Designing a minibinder against Thioclava cytochrome c

A histidine stands out at this site on Thioclava cytochrome c: it ends the Cys-X-X-Cys-His motif through which such proteins hold their heme. The surrounding surface is largely helical, mixing glycines with hydrophobic and charged side chains. The binder is a 63-residue protein that meets it with two helices and a short C-terminal tail. All structures and binding effects described here are calculated, and only experiments could confirm them.

Target sequence: MRKSLLALTFLLPATAVLAQSPEDAVKARQGYFEMLGAQMAVLGPMAQGKIDFDATKAQIATDNIAALAKVNVAPLFMEGTSTDDMADTKAKPEIWSNMELFGEKATAFHEAAAEISAAAGSLETLQPAVGKLGGSCKGCHDEFRAK

Starting binder: PEEMDDEMEEDFERYAEQVLKRIKERNGDDELTDEELRALLRKMRRSFLEFYSEFPDMMYLNM

Co-folded model of the target and the binder:
């Protein structure tokens, strides 16, 4: 009579436990945006005329932005991770009710970010490219970020 | 703000001096006419103002 031990083994395949948590998805996308913000913090002051242009630092930051632009962050915007669902996010629920517009804003970011490495060689080219990238950030934030 | 205060004007001058210096080095004997220089400065000023005031808001990227 050792037939009762096999029933416990089938309760341990935690296929439901392997699903990504909403909290982990939010942390991951916030980490992505923090990395992006660190690059913008190098470039923005140069483009604002607050510090001198440094071609070496500009090339590193723009290459990092171009690398970040290759990451598909869409999976990290799980349903149930908006300001209606969680306290620790600025993501408005409109992201999920207007996914076409959200996708257009993401495309504008990826296009501006892809071009920026080529602009790093001079302040003349860098300033407008940082402006275009910054405009893509604002374009998304105006629609989809809570105040 | 839509208008330049003294800090913004100083920052624009710092930006513009670097750009103009590079252009003069690149152009050699082909200097910009006064009309070309004025047009360039207007274009640079417009682009600069569009970015300058919005940049602090852009730094709040997290969602």
């Amino acid at each position: 009579m050792r037939k009762s031990l096999l029933a416990l083994t089938f309760l341990l395949p935690a296929t439901a436990v392997l699903a990504q948590s909403p909290e982990d998805a939010v942390k991951a996308r916030q980490g992505y945006f923090e990395m992006l913000g660190a690059q913008m913090a190098v470039l923005g002051p140069m483009a604002q005329g607050k510090i001198d242009f440094d071609a070496t630092k500009a090339q590193i930051a723009t290459d990092n932005i171009a690398a970040l632009a290759k990451v598909n962050v869409a999976p990290l915007f799980m349903e149930g991770t908006s300001t209606d669902d969680m306290a620790d996010t600025k993501a408005k629920p409109e992201i999920w009710s207007n996914m076409e517009l959200f996708g257009e804003k993401a495309t504008a970011f990826h296009e501006a970010a892809a071009e920026i490495s080529a602009a790093a060689g001079s302040l003349e080219t860098l300033q407008p490219a940082v402006g275009k990238l910054g405009g893509s950030c604002k374009g998304c934030h105006d629609e989809f970020r809570a105040k | 703000p839509e208008e330049m205060d003294d800090e913004m004007e100083e920052d624009f001058e710092r930006y513009a001096e670097q750009v103009l210096k590079r252009i003069k080095e690149r152009n050699g004997d082909d200097e910009l006419t006064d009309e070309e220089l004025r047009a360039l400065l207007r274009k640079m000023r417009r682009s600069f103002l569009e970015f300058y005031s919005e940049f602090p808001d852009m730094m709040y990227l997290n969602m």

Every mutation is in the binder. Each mutant is made from the running best, initially the starting design, and compared with it.

1. The first mutant is E54N/F55M/N62L. Glu54 rests against the target's Lys138, Phe55 against its Met40, Gly44, Pro45 and Gln48, and Asn62 against its Gln30. Computed binding goes up, and this mutant becomes the running best. Asn54 hydrogen-bonds to the target's Gly131 backbone and lies over Gly134 and Gly135, while Met55 keeps only Gln48. Leu62 extends its reach to the target's Phe33 and Glu34. A short polar side chain probably suits the exposed backbone of the glycines, and leucine the aromatic ring, though the contributions cannot be separated.

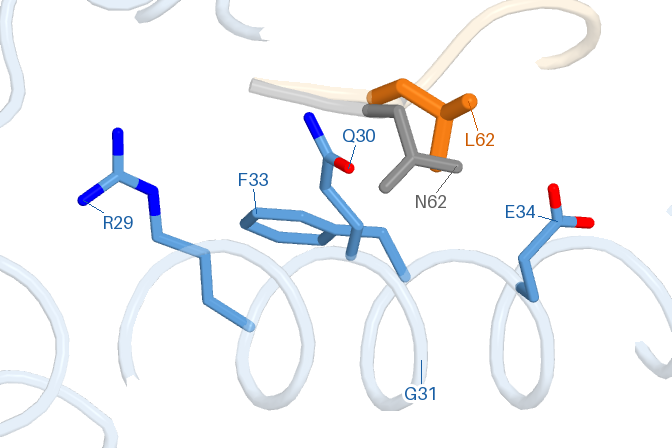
N62L beside target Gln30, Phe33 and Glu34, with the old side chain gray, the new one orange and target residues blue. These views use one predicted model apiece and draw its polar contacts as dashes; some don't hold up in repeat predictions, and the text doesn't count them.

2. In D11V/V19P, the binder gives up Asp11, which forms a salt bridge with target Lys50, and Val19, which contacts target Leu123 and Glu124. Predicted binding is much weaker, and no reliable complex emerges. Valine cannot pair with a charge, and proline probably disrupts the first helix.

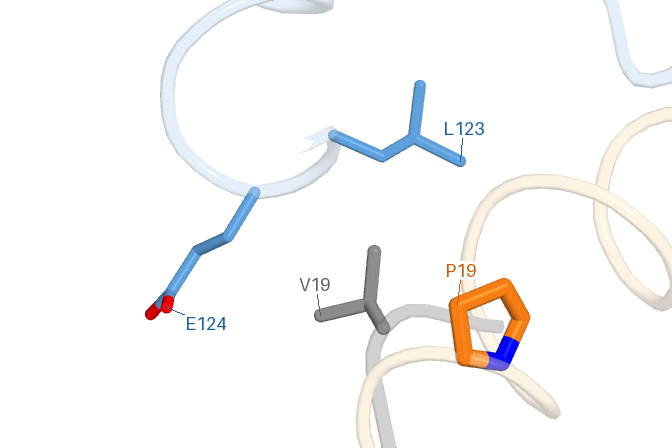
V19P laid onto the earlier design's pose, near target Leu123 and Glu124.

3. Next comes D57Q/Y60L. Asp57 lies along the target's Cys137 and Lys138, hydrogen-bonds to the motif's His141 and pairs with Arg145. Tyr60 binds that same arginine through its own backbone. The change is expected to hurt considerably. Gln57 keeps the histidine bond but loses the salt bridge, and Leu60 only grazes His141. Binder Leu61 and Leu62 also leave target Phe33, suggesting that releasing Arg145 unsettles the tail.

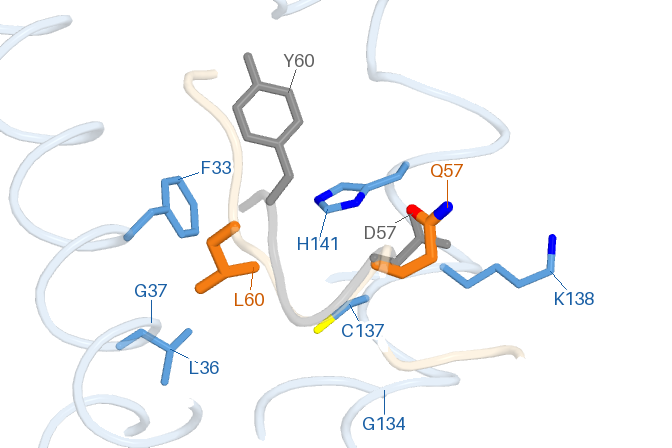
D57Q/Y60L with target Phe33, Cys137, Lys138 and His141.

4. E7T/Y15F/E50V alters Glu7, another partner of target Lys50; Tyr15, which sits on target Leu123 and Gln127; and Glu50, which has no lasting contact. Predicted affinity is far lower. Phe15 retains the tyrosine's contacts and Val50 stays off the target, but Thr7 scarcely reaches the lysine. The missing salt bridge may contribute, as may replacing a helix-friendly glutamate with a β-branched residue in each helix.

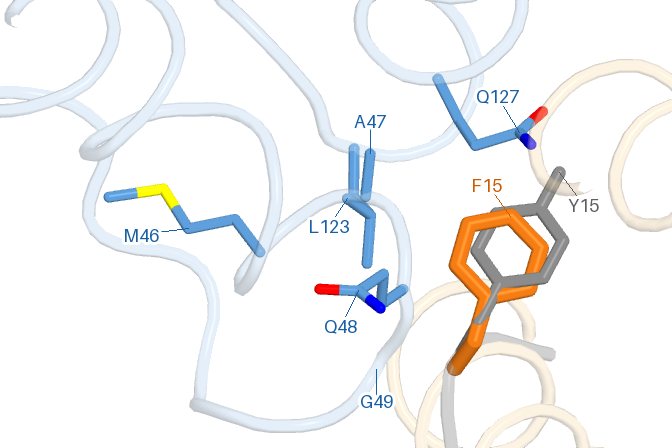
Y15F near target Leu123 and Gln127.

5. E7G/N54Y/M63Q changes the Glu7 that pairs with target Lys50, the Asn54 bonded to target Gly131, and the terminal Met63. This methionine nestles among the target's Phe33, Phe77, Ala91, Phe144 and Arg145, with backbone bonds to Arg29, Thr89, Lys90 and Ala91. Computed binding drops sharply. Gly7 makes no stable contact, Tyr54 covers the glycines without the hydrogen bond, and Gln63 touches only target Gln30. Vacating an aromatic pocket is probably costly, but it is not the only loss.

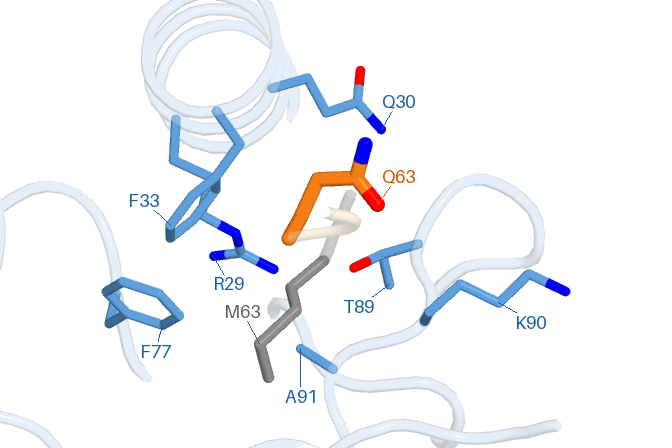
M63Q with target Gln30, Phe33, Phe77 and Ala91.

6. N54D/L62W replaces Asn54, on the target's glycine patch, and Leu62, on its Gln30, Phe33 and Glu34. The pair is predicted to be very harmful. Asp54 contacts target Lys138 instead of the glycines, perhaps because a carboxylate cannot donate a hydrogen bond as an amide can. Trp62 leaves Phe33 for target Thr89 and Lys90, and binder Met63 loses target Phe77, so the large ring may displace the end of the tail.

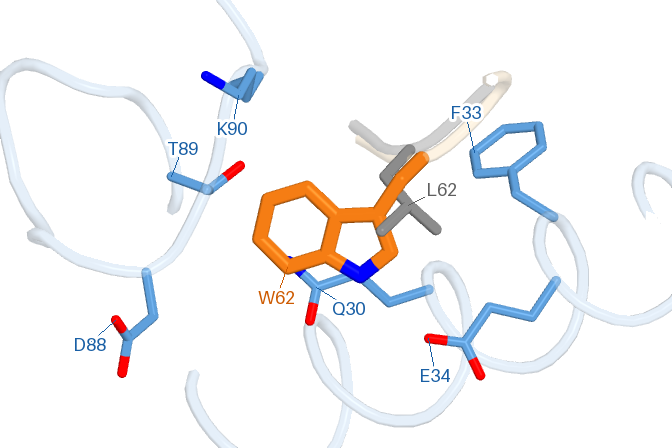
L62W with target Gln30, Phe33, Glu34, Thr89 and Lys90.

7. Two second-helix residues change in S47F/F51Y. Ser47 hydrogen-bonds to target Gln127, and Phe51 lies among target Gly44, Ala47, Gln48, Val130 and Gly131. Predicted binding weakens greatly, leaving the binder's position uncertain. Both replacements add bulk where the helices probably approach closely, and phenylalanine cannot make the serine's hydrogen bond.

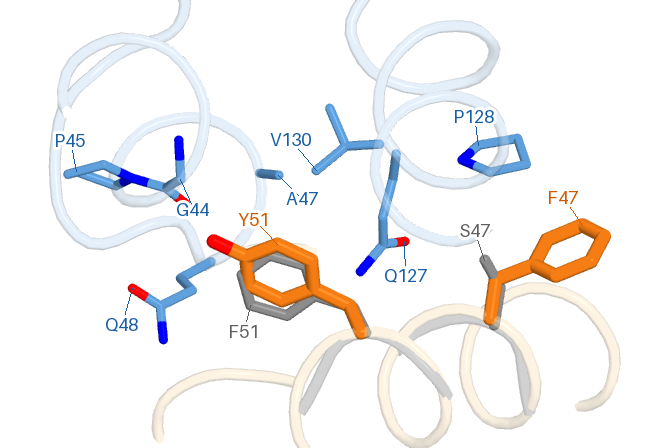
S47F/F51Y near target Gly44, Ala47, Gln48, Gln127 and Val130.

8. E7D/Q18L/M63L involves Glu7, paired with target Lys50; Gln18, which bonds to the target's Phe53 backbone and touches Leu123; and Met63, in the aromatic pocket. Predicted affinity falls a long way, with no dependable binding arrangement. Aspartate has a shorter reach, Leu18 lacks an amide, and branched Leu63 may fit less well than flexible methionine. Any of these could be responsible.

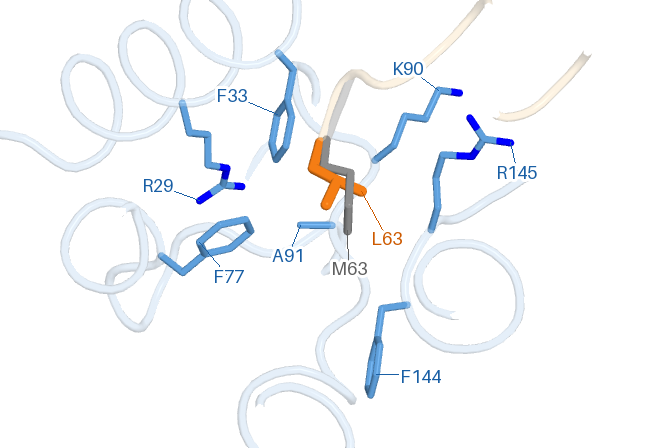
M63L with target Phe33, Phe77, Ala91 and Phe144.

9. With D11N/M63E, the mutations fall on the aspartate beside target Gln48 and Lys50 and on the pocket methionine. They are expected to hurt badly, and the complex cannot be modelled with confidence. Asparagine removes the charge facing Lys50, while glutamate would bring an unwelcome charge among phenylalanines.

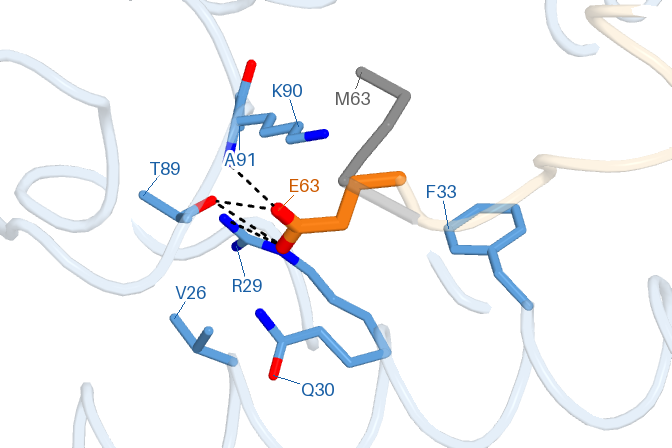
M63E near target Arg29, Phe33, Lys90 and Ala91.

10. L61E/M63Q acts on the tail alone, where Leu61 touches target Phe33, Leu36 and Cys137 and Met63 occupies the neighboring pocket. Computed binding goes down steeply. Glu61 forms a salt bridge with target Arg145, but binder Asp57 and Tyr60 lose their bonds to it, and Gln63 finds no lasting partner. The new ion pair apparently just replaces an old one, while the hydrophobic contacts are forfeited.

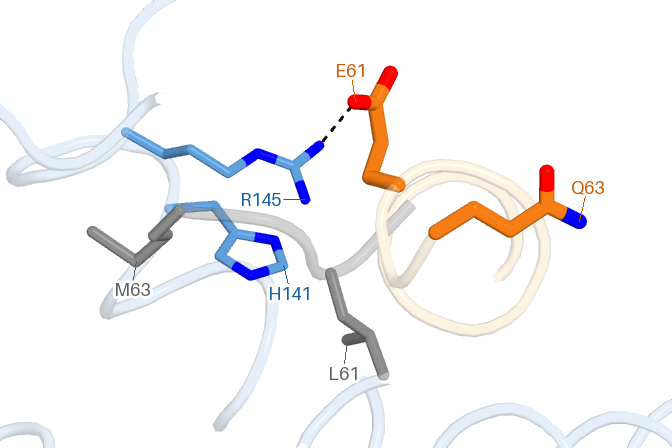
L61E/M63Q near target His141 and Arg145, with the old binder laid onto the new pose.

11. E7W/D57E/L61V revisits Glu7 at target Lys50, Asp57 at target His141 and Arg145, and Leu61 at target Phe33, Leu36 and Cys137. Predicted binding is far weaker, and no clear docking position is found. Tryptophan removes a salt bridge. The other mutations preserve chemistry but change length, which might misplace the carboxylate or leave a hydrophobic gap.

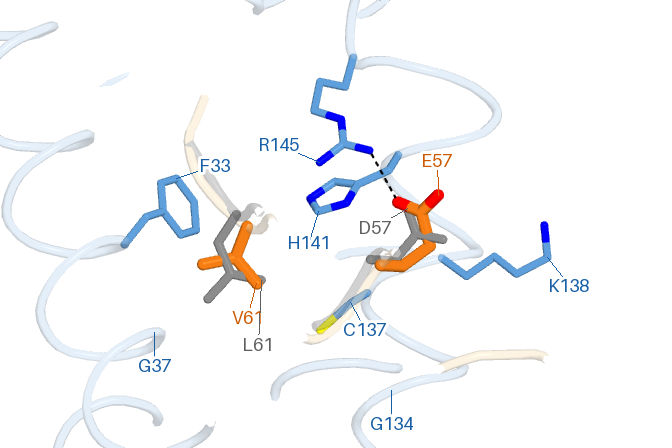
D57E/L61V with target Phe33, Cys137, His141 and Arg145.

12. In Y15D/V19I/L61Y, Tyr15 and Val19 both start out against target Leu123, and Leu61 on the hydrophobic patch around target Leu36. The combination is predicted to be highly harmful and yields no trustworthy structure of the complex. Aspartate is a poor cover for leucine, and the larger residues at 19 and 61 may crowd their sites.

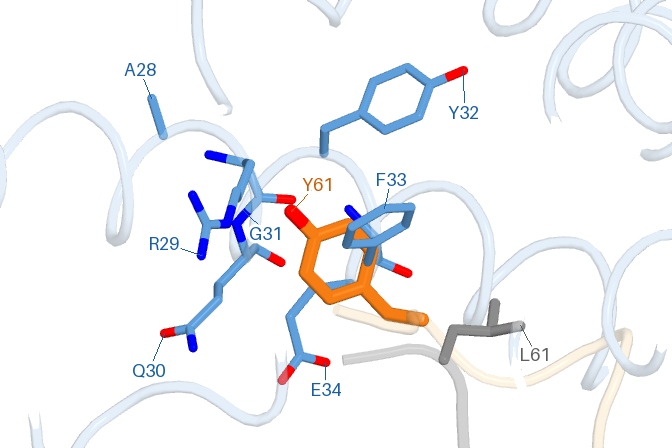
L61Y laid onto the earlier design's pose, near target Gln30, Phe33 and Glu34.

13. M58Q/L61Y combines the same replacement of Leu61 with a change at Met58, which contacts target Val130 and Gly134. Predicted affinity is much lower, and the binder's placement is again doubtful. Both mutations introduce polar groups against largely nonpolar surfaces, where shedding water may go unrewarded.

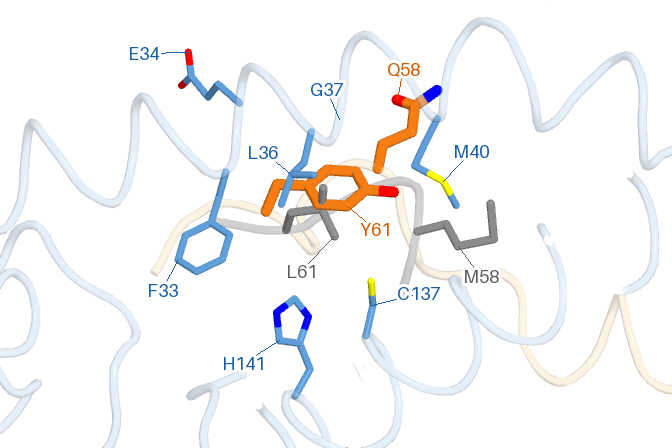
M58Q/L61Y with target Phe33, Leu36, Met40 and Cys137.

14. R22E/L40K changes Arg22, which only brushes target Gly121, and Leu40, which has no persistent target contact. Predicted binding is stronger, and the mutant takes over as the running best. Glu22 settles against target Ser122 and Leu123 and hydrogen-bonds to the backbone of Leu123 and Glu124. These residues begin a helix, whose free NH groups and partial positive charge should suit a carboxylate. Binder Lys40 forms a salt bridge with target Glu124. Either mutation, or both, could supply the gain.

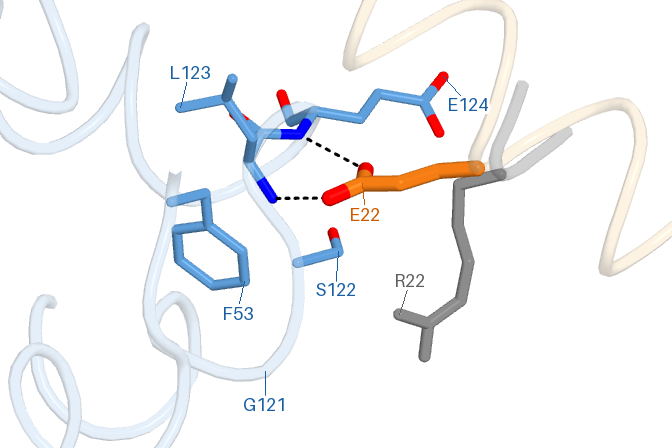
R22E beside target Gly121, Ser122, Leu123 and Glu124.

15. D11F/R14Q/L61F is built on this new design. Asp11 bonds to target Gln48 and Lys50, Arg14 bonds to the target's Gly49 backbone while lying near the like-charged Lys50, and Leu61 occupies its hydrophobic patch. Computed binding goes down. Phe61 keeps the leucine's contacts and adds target Gly37 and Met40. However, Phe11 offers only packing, Gln14 hardly reaches the target, and binder Glu7 loses its salt bridge. The polar losses around Lys50 may outweigh any benefit in the tail.

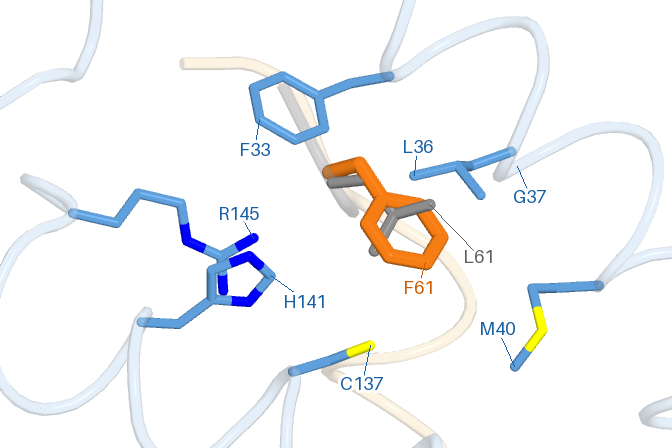
L61F with target Phe33, Leu36, Gly37, Met40 and Cys137.

16. Q18S/F51I shrinks Gln18, bonded to the target's Phe53 backbone, and Phe51, seated on target Gly44, Ala47, Gln48 and Val130. The change is expected to hurt. Ser18 loses the hydrogen bond and makes only glancing contact with target Leu123. Ile51 keeps Ala47 and Val130 but trades Gly44 and Gln48 for Gln127 and Gly131. Isoleucine may be only a partial substitute for the flat ring, although the serine could also explain the decline.

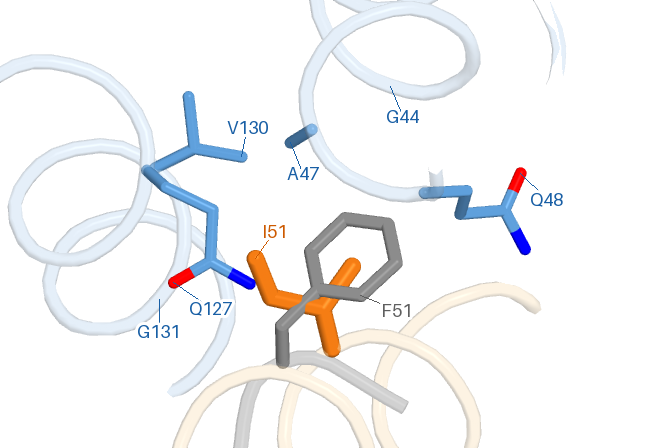
F51I among target Gly44, Ala47, Gln48, Gln127, Val130 and Gly131.

17. R26Y/K40N/F51N replaces Arg26 and Lys40, both paired with target Glu124, along with Phe51 on the patch around target Ala47 and Val130. Predicted affinity drops markedly, and no convincing complex is obtained. The glutamate would be left without its positive partners, and a small polar asparagine is unlikely to stand in for the phenyl ring.

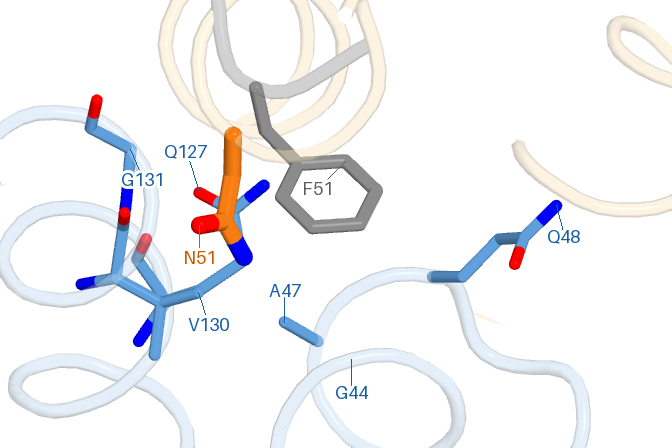
F51N laid onto the earlier design's pose, near target Gly44, Ala47, Gln48 and Val130.

18. V19Y/E22A mutates Val19, against target Leu123 and Glu124, and Glu22, bonded to the backbone of the same residues. Predicted binding is much weaker, with no well-defined position for the binder. Alanine cannot cap the target helix, and tyrosine may be too large for the valine's place.

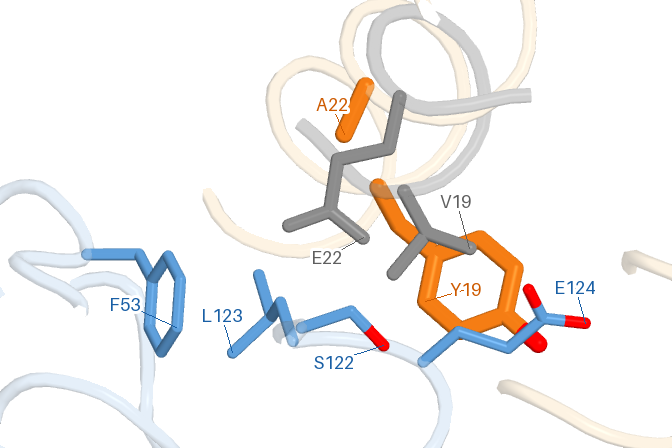
V19Y/E22A near target Phe53, Ser122, Leu123 and Glu124.

The best design overall is mutant 14, which carries R22E/L40K/E54N/F55M/N62L. Its interface is modelled with confidence, and its predicted binding is far stronger than that of the starting design.

Final binder: PEEMDDEMEEDFERYAEQVLKEIKERNGDDELTDEELRAKLRKMRRSFLEFYSNMPDMMYLLM

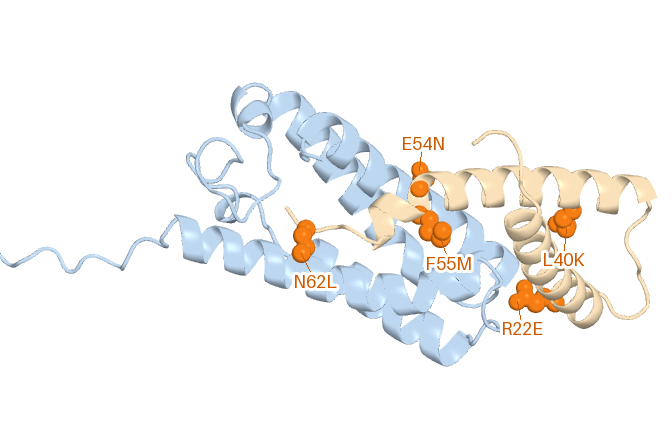
The whole final complex, with the target pale blue, the binder pale orange and side chains that differ from the start as orange spheres.

Because every mutant combines mutations, the preferences of single positions remain inferences. The predictions favor a hydrophobic tail, with Leu61 and Leu62 around target Phe33 and Met63 in the pocket it forms with Phe77 and Phe144. Along the binder's second helix, they favor Asp57 against target His141 and Arg145, a small neutral amide at 54 over the glycines, and nonpolar Phe51 and Met58 near target Val130.

Elsewhere, the favored design matches polar groups. Binder Glu7 and Asp11 face target Lys50, Gln18 reaches the target's Phe53 backbone, and Ser47 bonds to target Gln127. Binder Tyr15 and Val19 cover target Leu123, Glu22 caps the helix that begins there, and Arg26 and Lys40 pair with target Glu124. The predictions argue against polar replacements at binder positions 51, 61 and 63, extra bulk at 19, 47 and 62, proline within a helix, and removing the charges that face the target's Lys50, Glu124 and Arg145.